# Designing a minibinder against a VRR-NUC domain

The target is a VRR-NUC domain, a nuclease-type fold, from Gammaproteobacteria.

Target sequence: MTTVRESAIEKHLRVEVRKAGGVAYKFISPGVRGVPDRVVLLPGGRIVFVECKAPGEKPRPDQLRCHAKLHALGFDVVVLDSKNLEGIL

The binder is a helical miniprotein of 77 residues.

Starting sequence: MSVEELKAELERLFEERGVEYDEEDVEFMARLLQAIAKRMGPRTAKRTIRKLMEFLVDVYAEEQAERAAARRARRNQ

A model of the two together, with the target as the first chain:
Amino acid sequence: MTTVRESAIEKHLRVEVRKAGGVAYKFISPGVRGVPDRVVLLPGGRIVFVECKAPGEKPRPDQLRCHAKLHALGFDVVVLDSKNLEGIL
Amino acid sequence: MSVEELKAELERLFEERGVEYDEEDVEFMARLLQAIAKRMGPRTAKRTIRKLMEFLVDVYAEEQAERAAARRARRNQ
């Protein structure tokens, strides 16, 4: 059985989001740590933050703090550890 | 919403908090926010961008506080 890598999951996300008419931008900001890997922008003004992980991996504490801040602002944040995009698309 | 307008607002938010910032970091944040706003369309972007500014400023302020604490710890060695 072949273990799915985080990079394969991220690529799958990018490809499928594009097929749906959206974009998955890298969410990189200098001077900060723990922000989600991607911000997914979909038709109709939908925005979803996505943290890509290898199967079974959990977010780090700094990532969890960022997720909590985004949740408190009313944003959707998904930890994606498989190719199942339910909750995003 | 222009990059210049987004930079000015980010700078204002940092200054209200008394947080030191690098101008290049603020410019990068402004460009990222503009790219997001462009994809969302004008009617829905304003509120979302304001919330993202709050998020970025908050996390950046935490990082700056952590760096300052690390500098103090090194001086005590």

The site spans the target's strands around Y25 and F49, its loop from F27 to V35, and its helix from R65 to L73. Every structure and every change in binding here is computed, not measured.

Each variant is compared with the baseline, the best design so far. Substitutions are always in the binder, and target residues are identified as such.

## Helices 2 and 3 along the target's loop and helix

Problem: Were the binder to carry F28->M + L32->R + V59->I + E62->K, how would it fare?

Solution: Likely worse than the baseline. In helix 2, M28 loses target I28 and R32 loses target F27. In helix 3, I59 keeps valine's partners, but K62 trades a salt bridge with target K69 for a position near target R65. Lost packing and charge repulsion may both contribute.

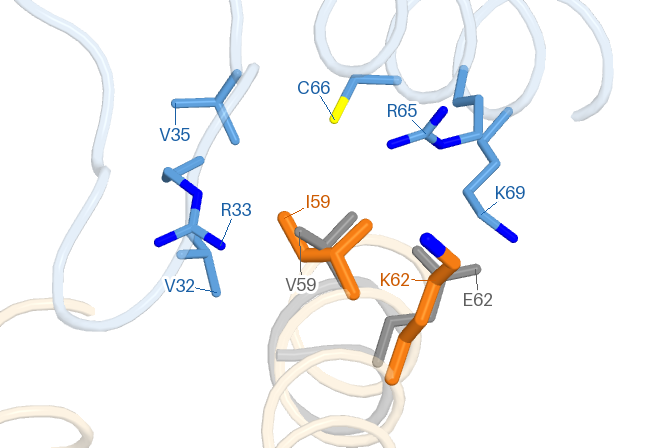
V59->I and E62->K near target V32, R65 and K69, with old side chains gray, new ones orange and target residues blue. In every panel, a dashed line is a polar contact in that particular model; only those that persist from model to model count as bonds in the text.

Problem: Weaker or stronger: the binder with K51->P + D58->E + V59->P + E66->D?

Solution: Much weaker, by prediction, with no reliable placement on the target. In the baseline, K51 hydrogen-bonds to the backbone of target L73, and V59 rests against target V32, C66 and K69. Prolines remove these side chains and probably disrupt helix 3.

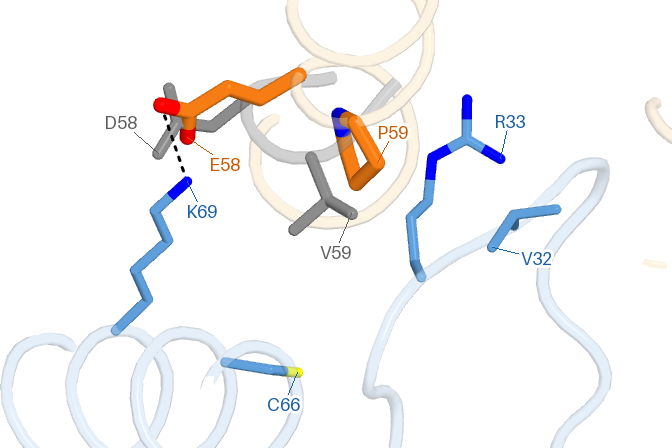
V59->P and D58->E near target V32, C66 and K69.

Problem: Does L52->M + E54->K + F55->Q + E63->N leave binding unchanged?

Solution: No, predicted binding drops sharply, and the pose becomes uncertain. F55 normally sits among target F27, V35, C66, K69 and L70, a largely nonpolar pocket that glutamine should suit poorly. L52, against target F49 and F75, changes too, as does E63, which pairs with target R33, so no single cause is isolated.

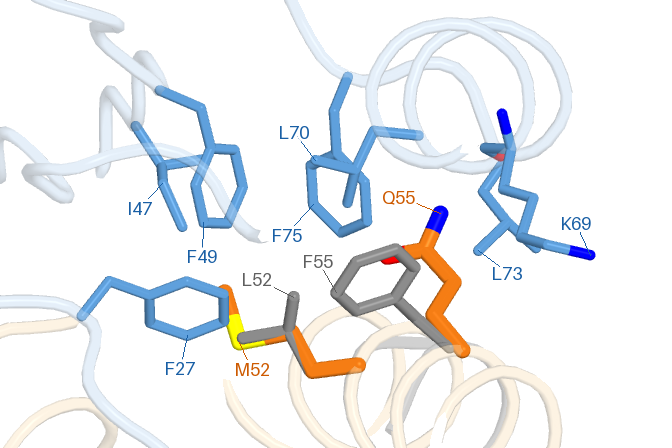
F55->Q and L52->M near target F27, F49, L70 and F75, with the variant laid onto the baseline pose.

Problem: With D25->M + T48->L + E54->L + Y60->P, would the complex be more or less stable?

Solution: Much less stable, as modelled. L48 adds target I47 to threonine's contact with target F75, but P60 gives up the tyrosine's hold on target G31 and V32. Binder I36 and R39 also lose contacts, suggesting that the disturbance spreads beyond the proline.

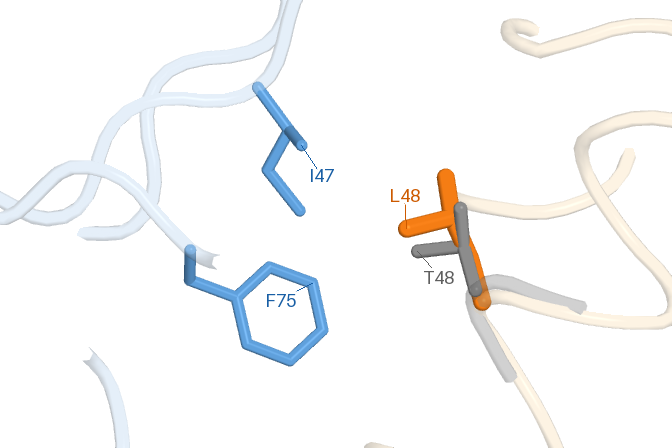
T48->L beside target I47 and F75.

Problem: Does D25->E + L32->V + F55->R + E62->N favour binding or disfavour it?

Solution: The prediction strongly disfavours it and finds no dependable pose. Arginine would bring a positive charge into F55's pocket beside target K69, just as N62 removes a salt bridge to that lysine.

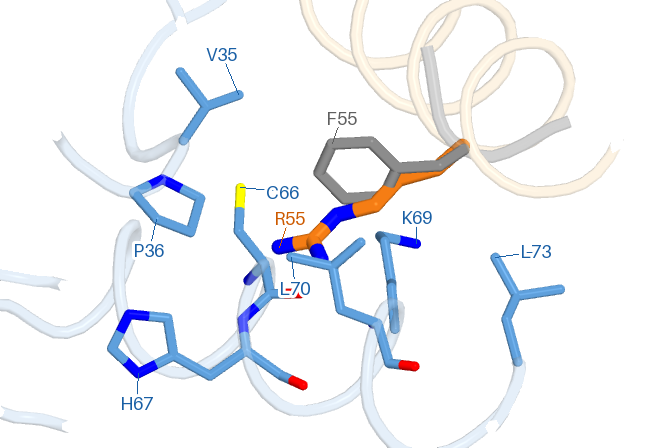
F55->R near target V35, C66, K69 and L70, overlaid on the baseline pose.

Problem: How would a binder carrying T48->S + Y60->F compare with the baseline?

Solution: Likely worse. S48 still meets target F75, and F60 still covers target G31 and V32. The variant sheds only a methyl and a hydroxyl, and the contacts do not explain the decline.

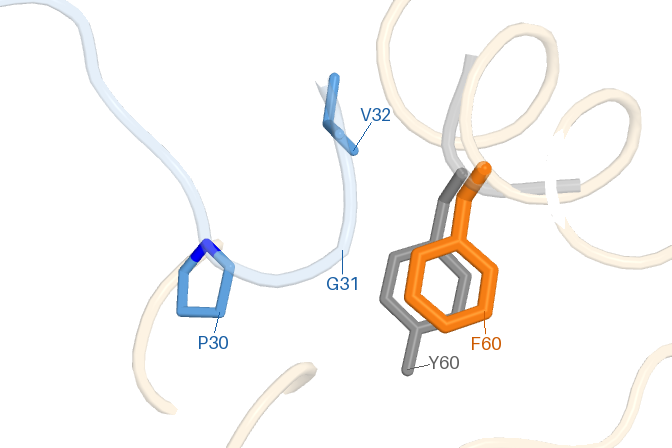
Y60->F beside target P30, G31 and V32.

Problem: Weaker or stronger with D25->S + L56->I?

Solution: Neither, by prediction. S25 only grazes target P30, which aspartate lay against, and I56 loses leucine's faint contact with the target's loop. Gains elsewhere, including a hydrogen bond from binder Y60 to the backbone of target P30, may offset the losses. The starting design remains the baseline.

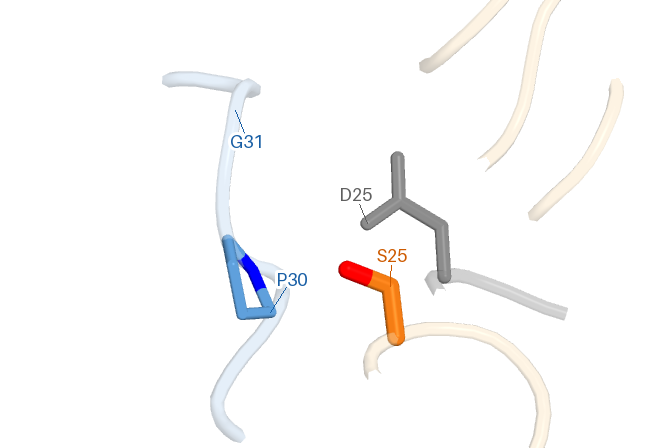
D25->S beside target P30 and G31.

## The turn between the helices and the pocket beside helix 3

Problem: Does R39->F + T48->F leave binding unchanged?

Solution: No, computed binding falls steeply. At the end of helix 2, F39 gains target G22 and L42 but loses arginine's hydrogen bond to target Y25. F48 adds target I47, while binder D58 loses its salt bridge to target K69. New nonpolar contacts evidently do not guarantee a better fit, though either ring could be responsible.

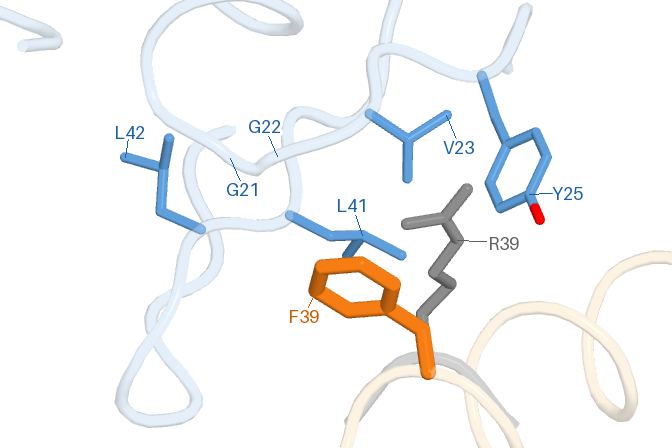
R39->F near target G22, V23, Y25, L41 and L42.

Problem: Would E54->D + F55->Y + Y60->L + E62->Y make the complex more or less stable?

Solution: Far less stable, the prediction says, with no trustworthy pose. Tyrosine keeps the ring at 55 but may bury a hydroxyl in the nonpolar pocket. The variant also removes the ring over target G31 and V32 and an acidic partner of target K69.

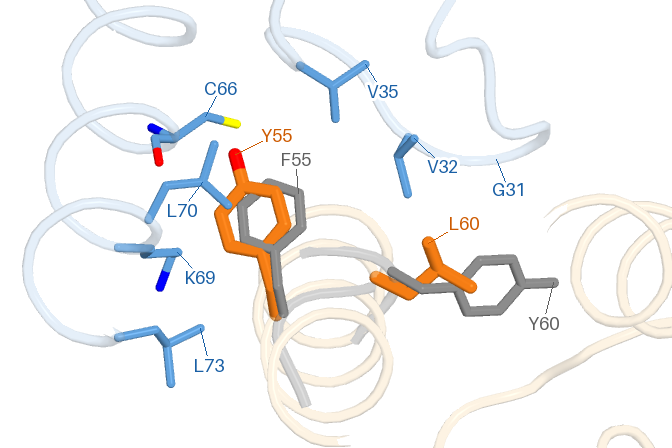
F55->Y and Y60->L near target V32, C66, K69 and L70, overlaid on the baseline pose.

Problem: Does R39->W + G41->S favour binding or disfavour it?

Solution: It favours binding, as modelled. W39 spreads across target G21, G22, V23, L41 and L42, and binder M40 now meets target I47. The broad indole plausibly suits a patch where glycines leave the backbone exposed. S41 has no lasting target contact but could influence the turn. Both substitutions enter the baseline.

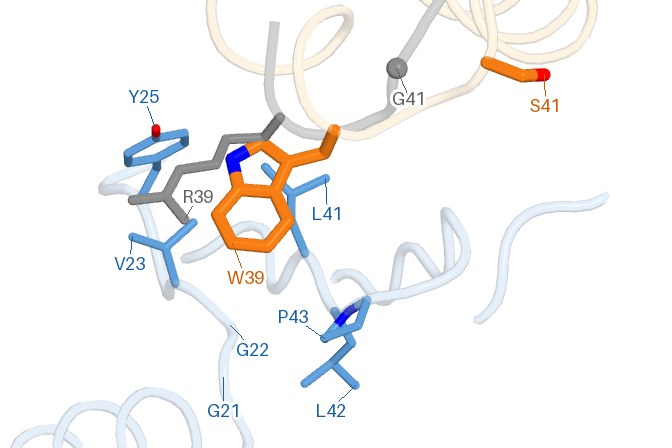
R39->W and G41->S near target G21, G22, V23, L41 and L42.

Problem: Were the binder to carry T44->R + A70->R, how would it fare?

Solution: Likely on par with the baseline, which stays. Neither original residue holds the target. R44, early in helix 3, reaches the backbone of target G44 with a hydrogen bond, but R70 approaches the like charge of target R33, and binder M40 loses target I47. These effects may cancel.

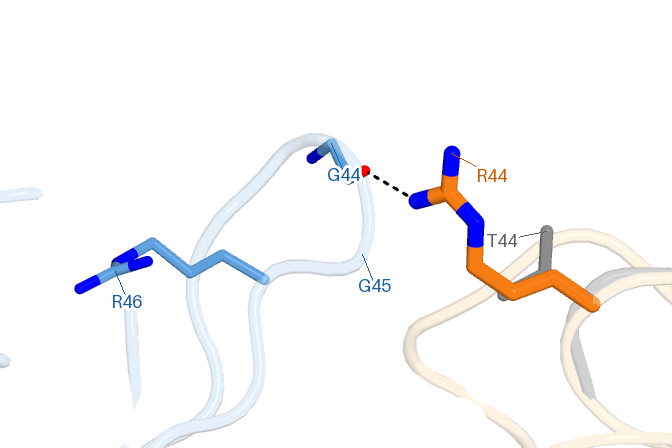
T44->R beside target G44, G45 and R46.

Problem: Weaker or stronger with M40->E + E54->S + E62->I + R67->L?

Solution: Predicted to be much weaker, without a settled pose. E40 puts charge where methionine meets target I47. I62 cannot keep glutamate's salt bridges to target R65 and K69, nor can L67 keep arginine's hydrogen bond to target G31. Each is a plausible mismatch.

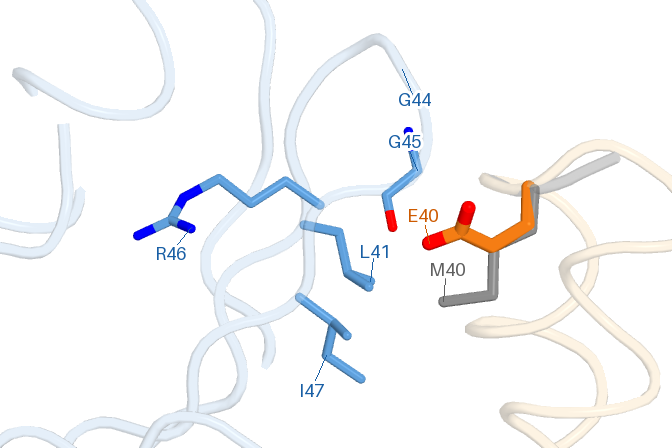
M40->E near target L41, G45 and I47, overlaid on the baseline pose.

Problem: Does W39->R + D58->E leave binding unchanged?

Solution: No, binding is expected to go down. R39 retains target V23 and L41 but gives up target G21, G22 and L42. Since E58 preserves the salt bridge to target K69, losing the indole is the likelier cause.

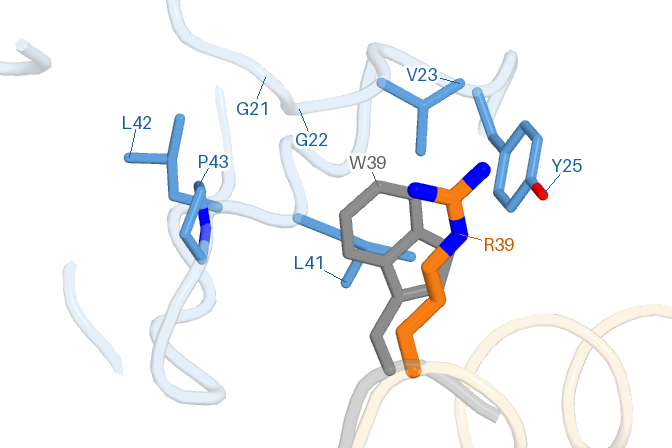
W39->R near target G21, G22, V23, L41 and L42.

## The helical faces and the target's glycine-containing loops

Problem: With M29->F + K51->R + V59->D + E62->M, would the complex be more or less stable?

Solution: Much less stable in the prediction, which cannot place the binder reliably. D59 brings a carboxylate to valine's spot against target V32, while M62 removes the one paired with target R65 and K69. Acid may suit the rim better than the packed face, although all four changes could matter.

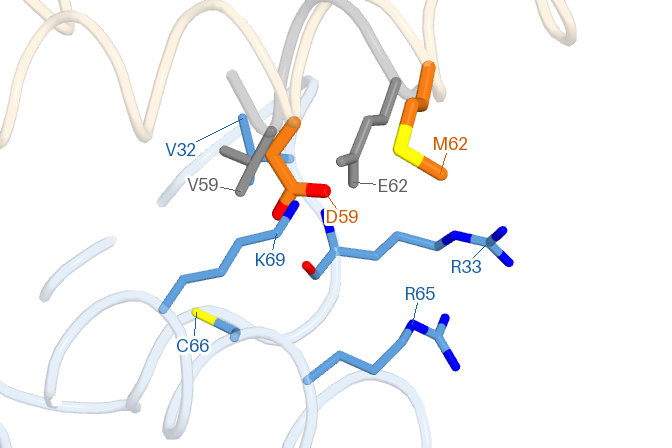
V59->D and E62->M near target V32, R65 and K69.

Problem: Does F28->W + M40->W favour binding or disfavour it?

Solution: Predicted binding is strongly disfavoured. W40 adds target L41 and G45, but its neighbour W39 loses target L42, perhaps through crowding. W28, like methionine earlier, keeps target P30 and loses target I28, hinting that phenylalanine fits this loop better.

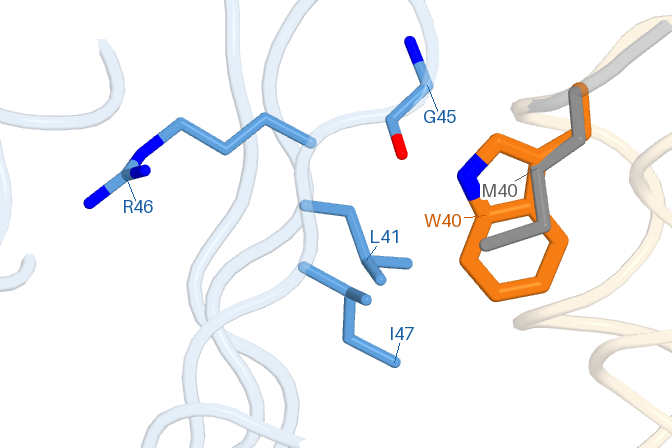
M40->W beside target L41, G45 and I47.

Problem: How would the binder fare with E54->L + F55->A + Y60->F + E63->P?

Solution: Likely far worse than the baseline, and its pose is doubtful. Alanine would leave F55's pocket mostly empty. Proline removes the salt bridge to target R33 and may bend helix 3.

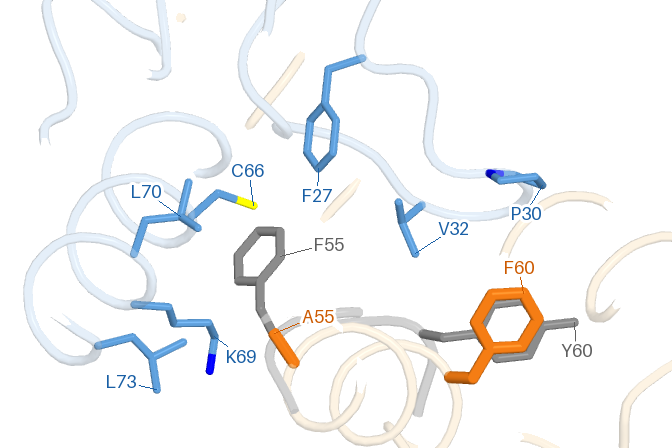
F55->A and Y60->F near target F27, V32, C66 and L70, overlaid on the baseline pose.

Problem: Weaker or stronger with L56->A + E63->L?

Solution: Much weaker, as computed. L63 lies against target G31 and V32 but cannot pair with target R33. A56 only brushes target I28, and binder Y60 loses target V32. The loop may need both bulk at 56 and a polar partner at 63.

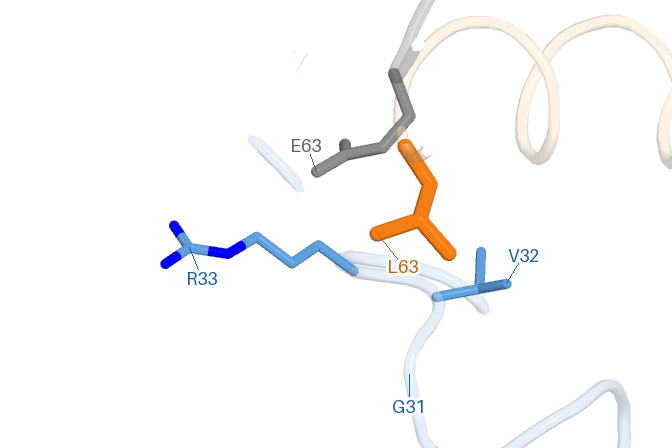
E63->L beside target G31, V32 and R33.

Problem: Does M29->I + T44->R + L56->F + E63->Q leave binding unchanged?

Solution: No, predicted binding goes up. F56 presses against target F27 and S29, which leucine only skimmed. Q63 exchanges the salt bridge for a hydrogen bond to the backbone of target R33, and R44 hydrogen-bonds to the backbone of target G44 and G45. I29 stays marginal. Binder Y60 gains a hydrogen bond to target S29, though binder M40 and D58 lose their partners. A closer fit to the loops probably explains the gain, but no substitution earns sole credit. All four enter the baseline.

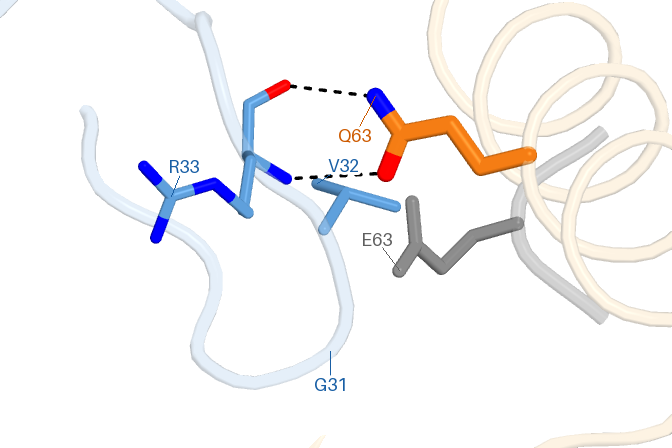
E63->Q beside target G31, V32 and R33.

Problem: Would I36->V + K51->R + F55->G + F56->L make the complex more or less stable?

Solution: Far less stable, by prediction, with no convincing pose. Both rings against target F27 disappear, and glycine tends to loosen a helix. V36 also shortens the side chain resting on target V39 and L41.

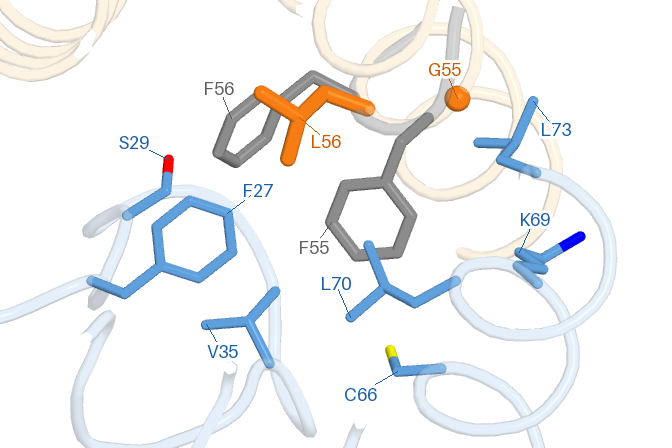
F55->G and F56->L near target F27, S29, C66 and L70, overlaid on the baseline pose.

## The whole interface

The best design carries M29->I + R39->W + G41->S + T44->R + L56->F + E63->Q. It is predicted to bind far better than the start, with a confidently modelled interface.

Final sequence: MSVEELKAELERLFEERGVEYDEEDVEFIARLLQAIAKWMSPRRAKRTIRKLMEFFVDVYAEQQAERAAARRARRNQ

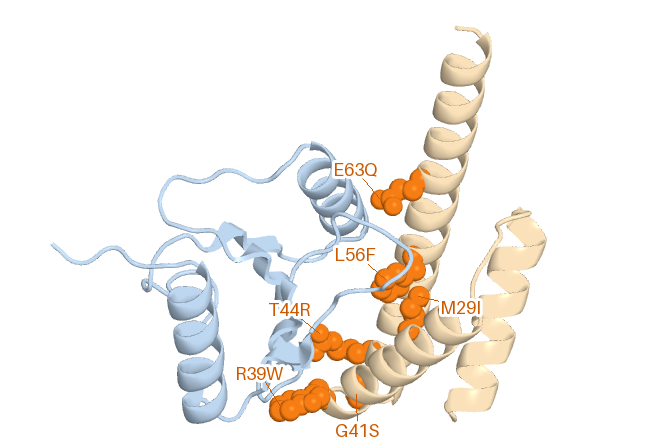
The final complex, with the target pale blue, the binder pale orange and side chains that differ from the start as orange spheres.

The predictions favour a nonpolar centre. Binder F55 fills the pocket formed by target F27, V35, C66, K69 and L70, and every variant replacing it fares far worse, though always alongside other substitutions. Around it, aliphatic L32, I36, L52 and V59 supply packing. The rings of F28, F56 and Y60 line the target's loop, while W39 covers the patch around target V23 and L41.

At the edges, they favour polar partners: binder R44, K51 and Q63 hydrogen-bonding to the target's backbone, and acidic E62 facing target K69. They argue against prolines in helix 3, charge at packed positions 32, 55 and 59, positive residues near target R33 or R65, and extra bulk at 28, 40 or 48. Because these substitutions come in groups, each preference is an inference from the pattern.